An arginine on one helix of the target, a DUF5675 domain-containing protein, stood at the heart of the site examined here. Its side chain offered both a charged tip for a salt bridge and an aliphatic stem for packing, and nearby lay a tryptophan and a stretch of helix mixing basic with nonpolar residues. All structures and binding effects described below were predicted by computation, and none was measured.

The target sequence was: MELLARRLWPSQYATVGVLYLDGEMECFILEDVVREVKGAAVETWKIQDQTAIPEGRYRVVIDHSSHFGCDMPHVLDVPGFEGIRIHWGNKAADTDGCLLVGDIRQTDWVGDSRKAYLRLFPKLQEAIARNEEIWLTVRVPLPGE

The starting design, a 77-residue minibinder, was: NEYERLKKIFEEKSPEEVKEYFKHYRQAKAQFEELKKAGLLVQPGPDPNSPEYKPPEEIVKKYEEIMDKLYEKFILN

Folding the sequences together gives this model.
Amino acid sequence: MELLARRLWPSQYATVGVLYLDGEMECFILEDVVREVKGAAVETWKIQDQTAIPEGRYRVVIDHSSHFGCDMPHVLDVPGFEGIRIHWGNKAADTDGCLLVGDIRQTDWVGDSRKAYLRLFPKLQEAIARNEEIWLTVRVPLPGE
Amino acid sequence: NEYERLKKIFEEKSPEEVKEYFKHYRQAKAQFEELKKAGLLVQPGPDPNSPEYKPPEEIVKKYEEIMDKLYEKFILN
Repeated sequence: MELLARRLWPSQYATVGVLYLDGEMECFILEDVVREVKGAAVETWKIQDQTAIPEGRYRVVIDHSSHFGCDMPHVLDVPGFEGIRIHWGNKAADTDGCLLVGDIRQTDWVGDSRKAYLRLFPKLQEAIARNEEIWLTVRVPLPGE
Repeated sequence: NEYERLKKIFEEKSPEEVKEYFKHYRQAKAQFEELKKAGLLVQPGPDPNSPEYKPPEEIVKKYEEIMDKLYEKFILN
């Protein structure tokens, strides 16, 4: 299963984009502010709890969140970040580098987030039940997109 | 409408695939009820200036009603 978070609407307050699942639009996505400097170590540009994760391709698993007390999507091996999850929320202040899903977007905001998560999470669980790996790519649009 | 869109998606799946999706959907819904009871389903309220502003509970309830109709159609019948 290939998830793609395309960062389409970055601002000084948040980053809004589109989440694709196997090439089809699933919903909108919201992250913190993009601060990444390509070729620089994460500690040189990261502002704690206010920074979007670096661009990359990350494995996603479902494991227990001690913070929420339940199983949730977990984005693994993110350089300079721990505990990065895909979950519900509306704005950058609702997350510390995590990725928030929503069916409606506005400037620096996503809505219908609980509905979007309740639709997405079963699809991730199905993939895990099939022994299918889940990968998340996070990037800006490619040239020509 | 959202019911017709989801109905078409399930019509393209095998009965086993639809059954498996509903199994995981019901688990996810149960997790939300547990988070709600624990006070951990916390997020700031929706943006009241959104042209599509609705209380989060109403939005989820309408989606669950759609999913209940689809469950009756594809699983119970």

The binder had three helices. Its second helix lay across the target from F68 and W88 to P122 and E126, while a long loop and the third helix gathered around the arginine, target R114. Each variant was built from and compared with the current lead, initially the starting design. All substitutions were in the binder.

The first variant combined Y25K, P46H and P51S. Y25, in the second helix, had rested against target L118 and P122; in the loop, P46 had touched target W109, and P51 had no regular partner. The variant was far less likely to bind, by the model, and was discarded. No reliable binding arrangement emerged. Placing a charge on a nonpolar patch or loosening the loop could each have been responsible.

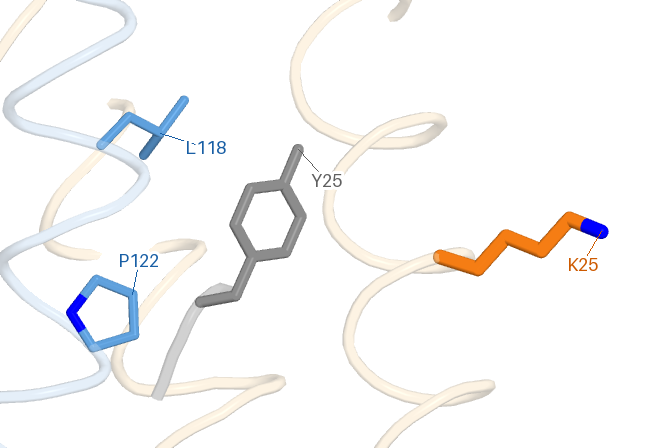
Y25K beside target L118 and P122, with the old side chain in gray, the new one in orange and target residues in blue. Each close-up shows one of several predicted models, with close polar atoms joined by dashes; a bond that most other predictions lack is treated as absent in the text.

I9H altered a first-helix position that had no persistent contact with the target. It outperformed the starting design in silico and became the current lead. The histidine made no persistent contact either, so the contacts did not explain the gain.

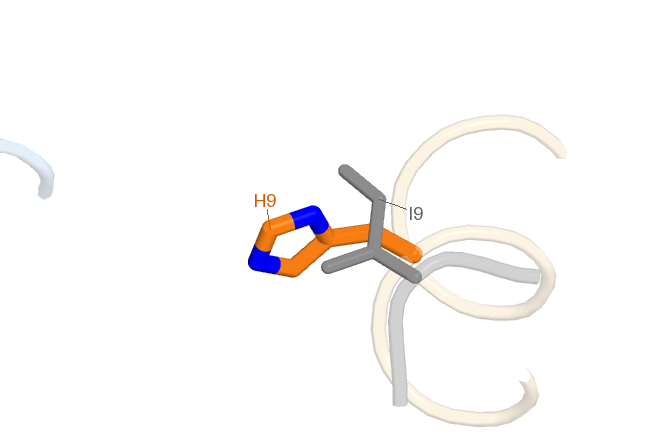
The I9H substitution, with no target residue near enough to be drawn.

Y21K, L35P and L41Q came next. Y21, in the second helix, had hydrogen-bonded to the backbone of target R119 and lain against target P122, K123 and E126. L35, further along, had met target F68, C70 and W88, and loop residue L41 had met target W88 and R114. This combination underperformed severely in silico, and the model could not place it with confidence. Nonpolar packing was probably lost, and proline may also have disrupted the helix.

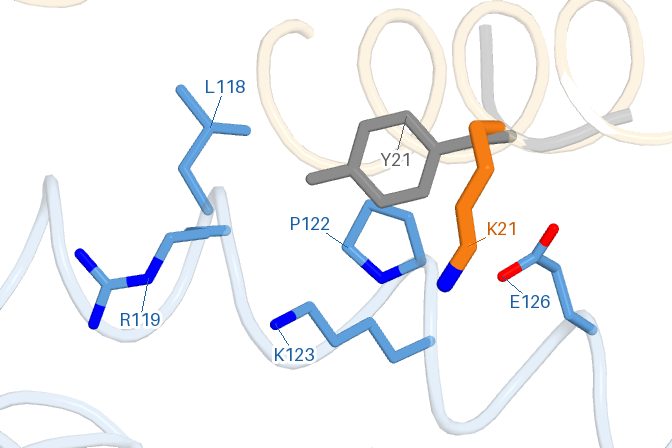
Y21K with target L118, R119, P122, K123 and E126.

Another variant carried Q31Y, Q43V and P46Q. Q31, in the second helix, had touched target C70. In the loop, Q43 had contacted target W88 and R114 and hydrogen-bonded to target N90, while P46 lay on target W109. By the model, binding became much less likely, with no dependable orientation. Valine cannot form a side-chain hydrogen bond and glutamine lacks proline's rigid ring, but neither possible cause was isolated.

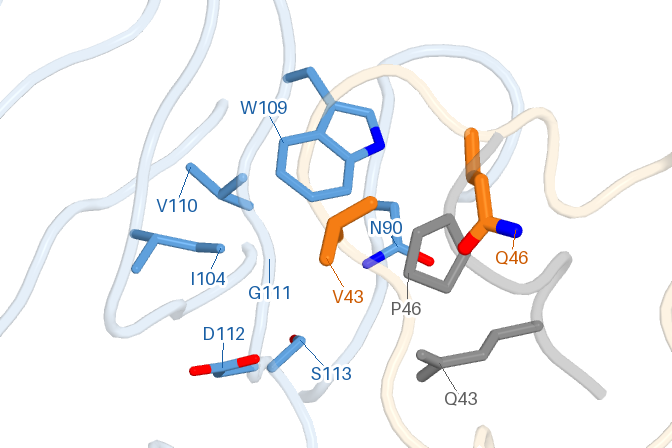
Q43V and P46Q near target residues including N90, W109 and D112.

E20Y, Y21I and P56W were introduced together. E20, in the second helix, had only grazed target E126, Y21 had bridged target R119 and the region around P122, and P56, in the third helix, had leaned on target R114. The variant underperformed the current lead by a wide margin in silico and had no settled position. Isoleucine could not supply the tyrosine's hydroxyl, and tryptophan may have crowded the arginine.

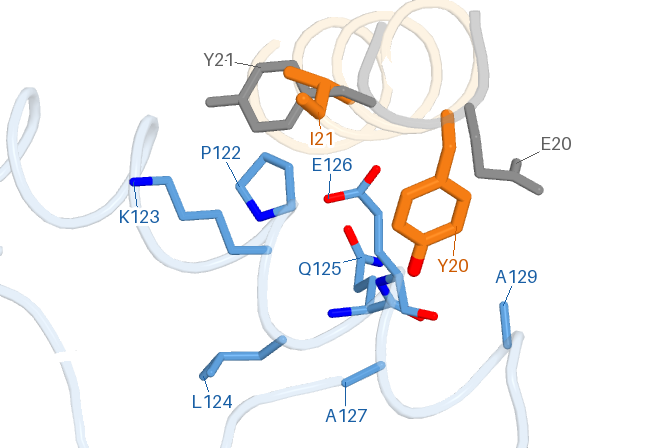
Y21I and E20Y alongside the target helix from P122 to A129.

I59Y replaced a third-helix isoleucine that had fitted against target D112 and K115. This substitution alone made the design far less likely to bind, by the model. No trustworthy complex was available to inspect, but the position plausibly suited a compact, branched side chain better than a long aromatic one.

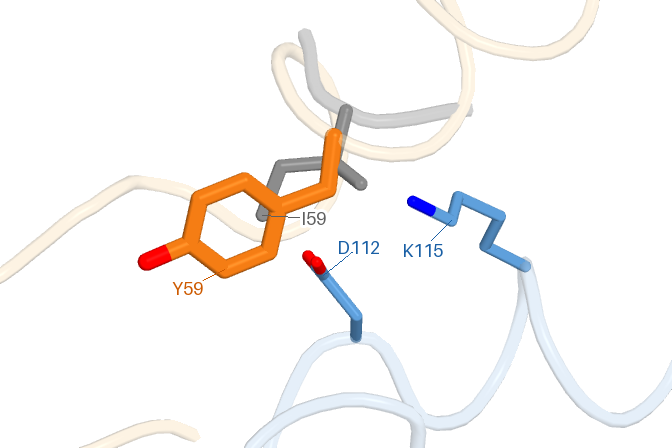
I59Y next to target D112 and K115.

H24Y, E52G and E57L spanned the second helix, the loop and the third helix. H24 had contacted target P122, Q125 and E126, E52 had hydrogen-bonded to target Q106, and E57 had formed a salt bridge with target R114. In silico the variant greatly underperformed, and its placement was uncertain. Removing acidic partners from a largely basic site was a reasonable explanation, although the tyrosine may have contributed.

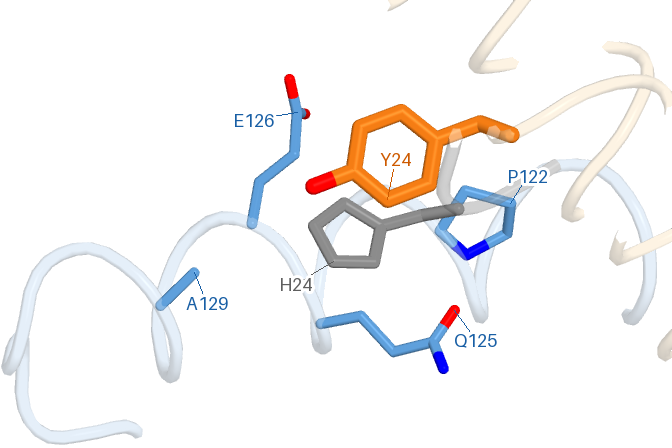
H24Y with target P122, Q125, E126 and A129.

L41P, P46E and E52G all fell in the long loop, where L41 had touched target W88 and R114, P46 target W109, and E52 target Q106. The model rated this variant much less likely to bind and found no convincing fit. Adding one proline, removing another and introducing glycine could have reshaped the loop that presented these contacts.

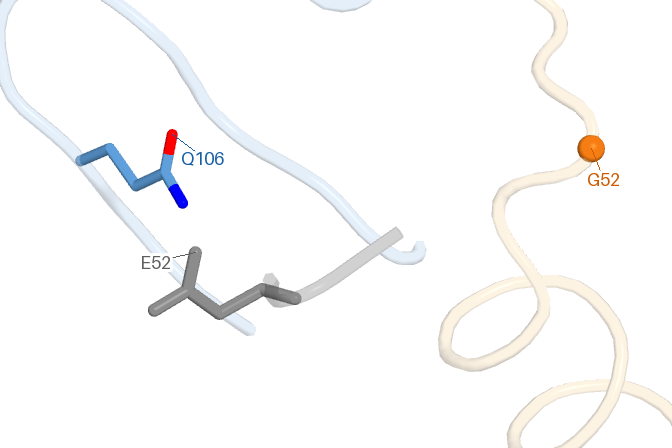
E52G and target Q106.

H24Y, Q27Y and G45Y introduced three tyrosines. H24 had rested on target P122, Q125 and E126, whereas its helical neighbour Q27 had merely brushed target Q125, and loop residue G45 had skimmed target N90. The result underperformed heavily in silico, without a well-defined complex. The rings may have been too bulky, or the loop may have needed glycine's backbone freedom.

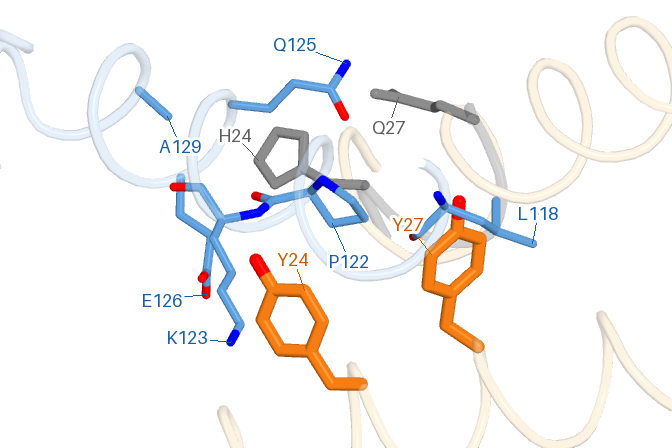
H24Y and Q27Y near target residues including P122, Q125 and E126.

E52Y changed only the loop glutamate that had hydrogen-bonded to target Q106. Binding was far less likely, by the model, and no new contacts could be assigned reliably. Together with the variants containing E52G, this suggested that the carboxylate helped through its hydrogen bond, its charge or its influence on the loop.

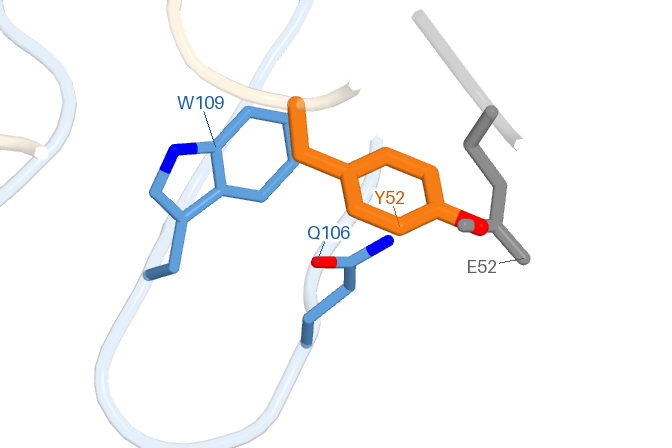
E52Y beside target Q106 and W109.

K29L, Q43P and Y63F were then combined. K29, in the second helix, had scarcely reached target L118; Q43 had contacted target W88, N90 and R114; and Y63, in the third helix, had lain against target K115, L118 and R119. The variant outperformed the current lead in silico and replaced it, carrying I9H forward. L29 now packed against target L118, and F63 kept the tyrosine's partners. P43 sat against target W88, G89 and D94, with a backbone hydrogen bond to target R114, and the backbone of binder V42 gained one to target W88. Lost were the bond to target N90, the bond from the Y21 backbone to target E126, and the contact of P44 with target D94. A stiffer loop and better nonpolar coverage probably outweighed these losses, but no single substitution could be credited.

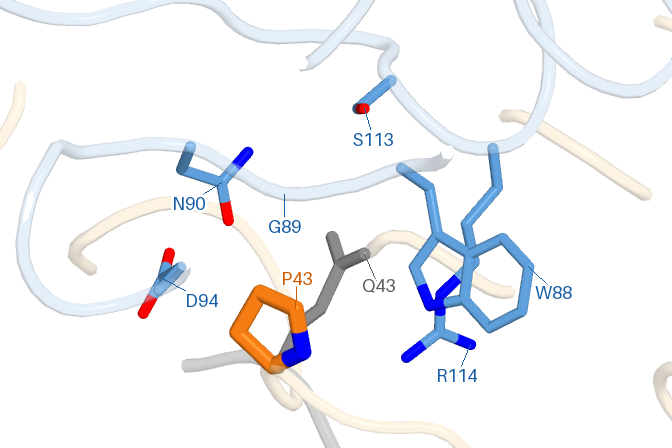
Q43P among target W88, G89, N90, D94, S113 and R114.

A28M lengthened a second-helix alanine that had lightly touched target L118 and F121. Against the new lead, it underperformed sharply in silico and could not be positioned reliably. The alanine's sparse contacts may have concealed a tight space between the helices, with no room for methionine.

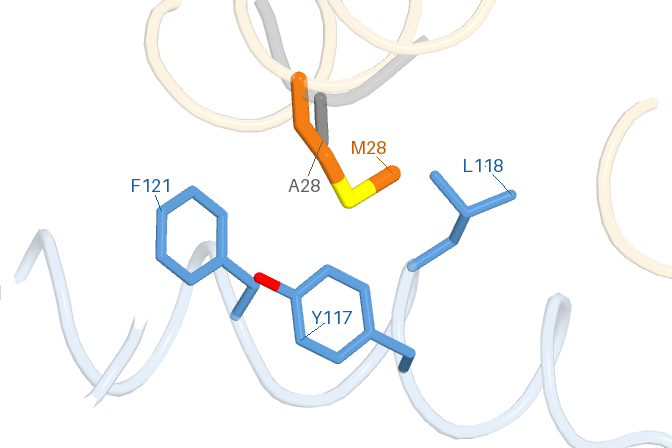
A28M with target Y117, L118 and F121.

H24Y, A28S and P46S altered residues that had met, respectively, target P122 and Q125, target L118 and F121, and target W109. The design became much less likely to bind, by the model. It also adopted a different pose: Y24 met target I104 and Q106, S28 hydrogen-bonded to target R105 and T107, and S46 bonded to the backbone of target V34. These contacts probably reflected displacement from a site that no longer fitted.

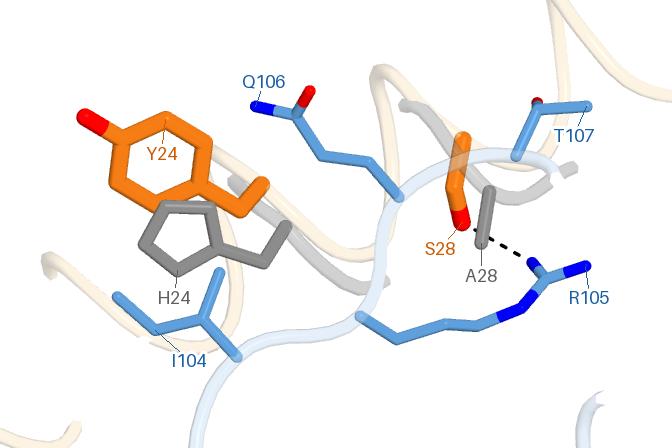
H24Y and A28S with target I104, R105, Q106 and T107.

In the variant with K13S, Y21D and P46Y, the original loop lysine had sat near the like charge of target R130, Y21 had bonded to the backbone of target R119 while covering target P122, K123 and E126, and P46 had touched target W109. It underperformed markedly in silico, yielding no credible arrangement. Any relief of repulsion was apparently overwhelmed, perhaps because aspartate removed an aromatic ring and brought negative charge near target E126.

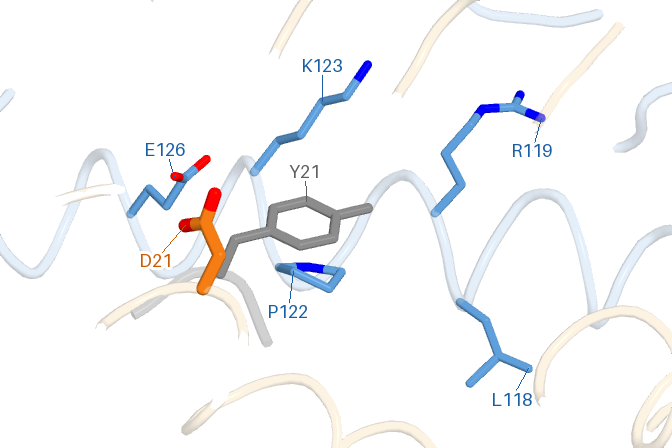
Y21D beside target L118, R119, P122, K123 and E126.

R5Y, F32Y and L40V followed. R5, in the first helix, had hydrogen-bonded to the backbone of target E26, though close to the positive target R119. F32, in the second helix, had nestled among target W88, R114, Y117 and L118, and loop residue L40 had touched target F68. The model judged binding far less likely and left the orientation unresolved. Burying a hydroxyl at position 32 was one possible cost, and shortening the leucine another.

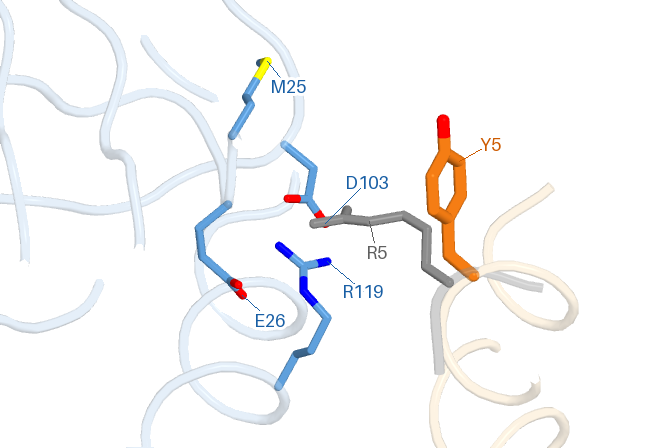
R5Y near target M25, E26, D103 and R119.

E2H, E20L and L41E redistributed charge. E2, in the first helix, had formed salt bridges with target K115 and R119 despite the nearby target D103; E20 had grazed target E126 and A129; and L41 had lain on target W88 and R114. This variant underperformed greatly in silico, with no secure placement. Losing the salt bridges and setting a carboxylate against tryptophan were both plausible causes.

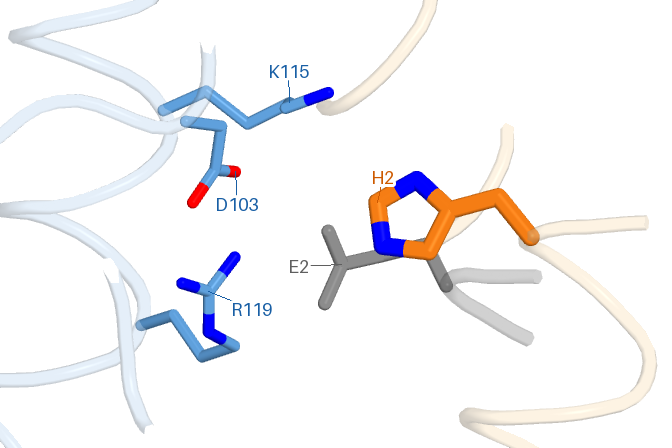
E2H with target D103, K115 and R119.

F32H exchanged the ring enclosed by target W88, R114, Y117 and L118 for a smaller, polar one. By the model, the variant was far less likely to bind. The binder shifted to another pose, in which H32 had no lasting contact with the target. This pocket appeared to need a nonpolar ring, consistent with the variant containing F32Y.

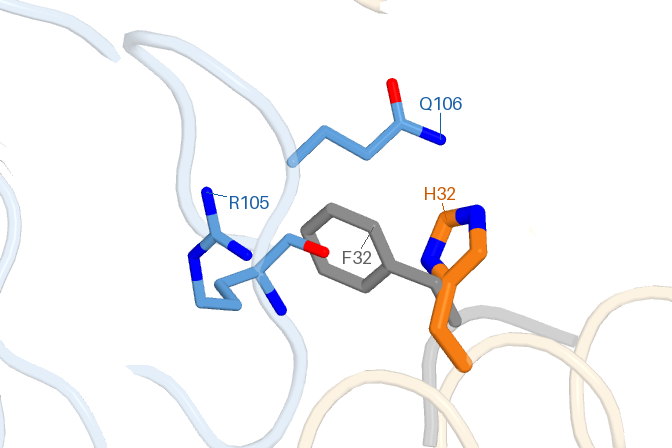
F32H shown with target R105 and Q106.

V60E placed an acid in the third helix, where valine had contacted target R114 and L118. It underperformed in silico, clearly though not drastically, and was not kept. E60 formed a salt bridge with target R114 but no longer touched target L118. Elsewhere, Y21 lost its packing with target E126, L40 its contact with target F68, and V42 its hydrogen bond to target W88. The new charge pair seemingly could not repay the disturbed fit.

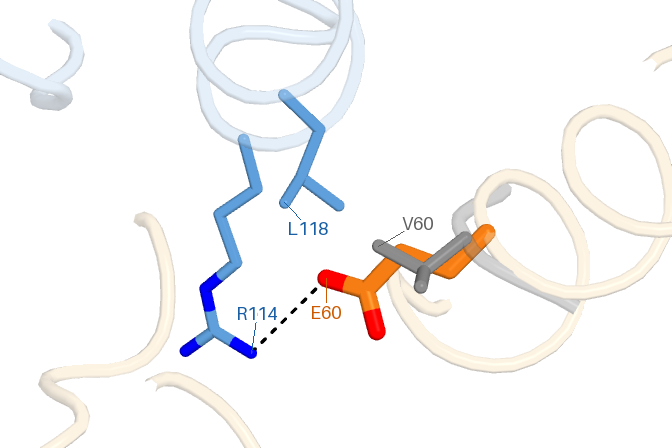
V60E next to target R114 and L118.

The best design overall therefore carried I9H, K29L, Q43P and Y63F. It was far more likely to bind than the starting design, by the model, and its interface, in which H9 now touched target K123, was predicted with confidence.

Its sequence was: NEYERLKKHFEEKSPEEVKEYFKHYRQALAQFEELKKAGLLVPPGPDPNSPEYKPPEEIVKKFEEIMDKLYEKFILN

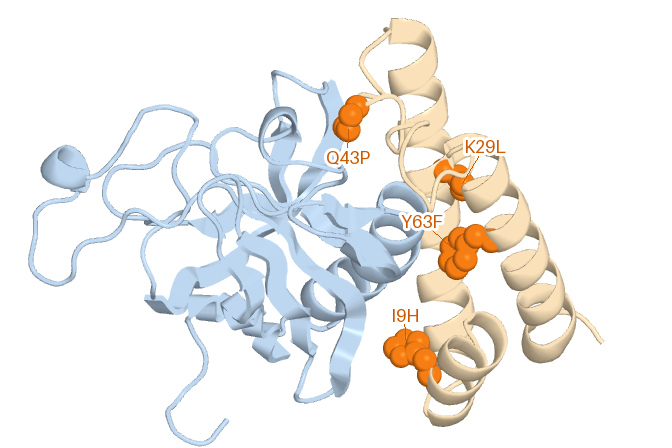
The whole final complex, with the target in pale blue, the binder in pale orange and side chains that differ from the start as orange spheres.

Taken together, the predictions favored a closely fitted nonpolar core: phenylalanine at binder position 32, leucines at 35, 40 and 41 over target F68 and W88, and L29, V60 and F63 around target L118. They favored a proline-rich loop offering backbone hydrogen bonds to target W88 and R114, with P46 against target W109. At the rim, the preferred design held histidine at 9, tyrosine at 21 along the target helix, and glutamates at 2 and 57 paired with target K115, R119 and R114. Glutamate was also favored at 52, although it was not among the final contacts. The evidence was firmest at positions 9, 28, 32, 52, 59 and 60, which were changed singly. The predictions argued against extra bulk at A28 or I59, against a polar ring at F32, and against trading the packing of V60 for another salt bridge.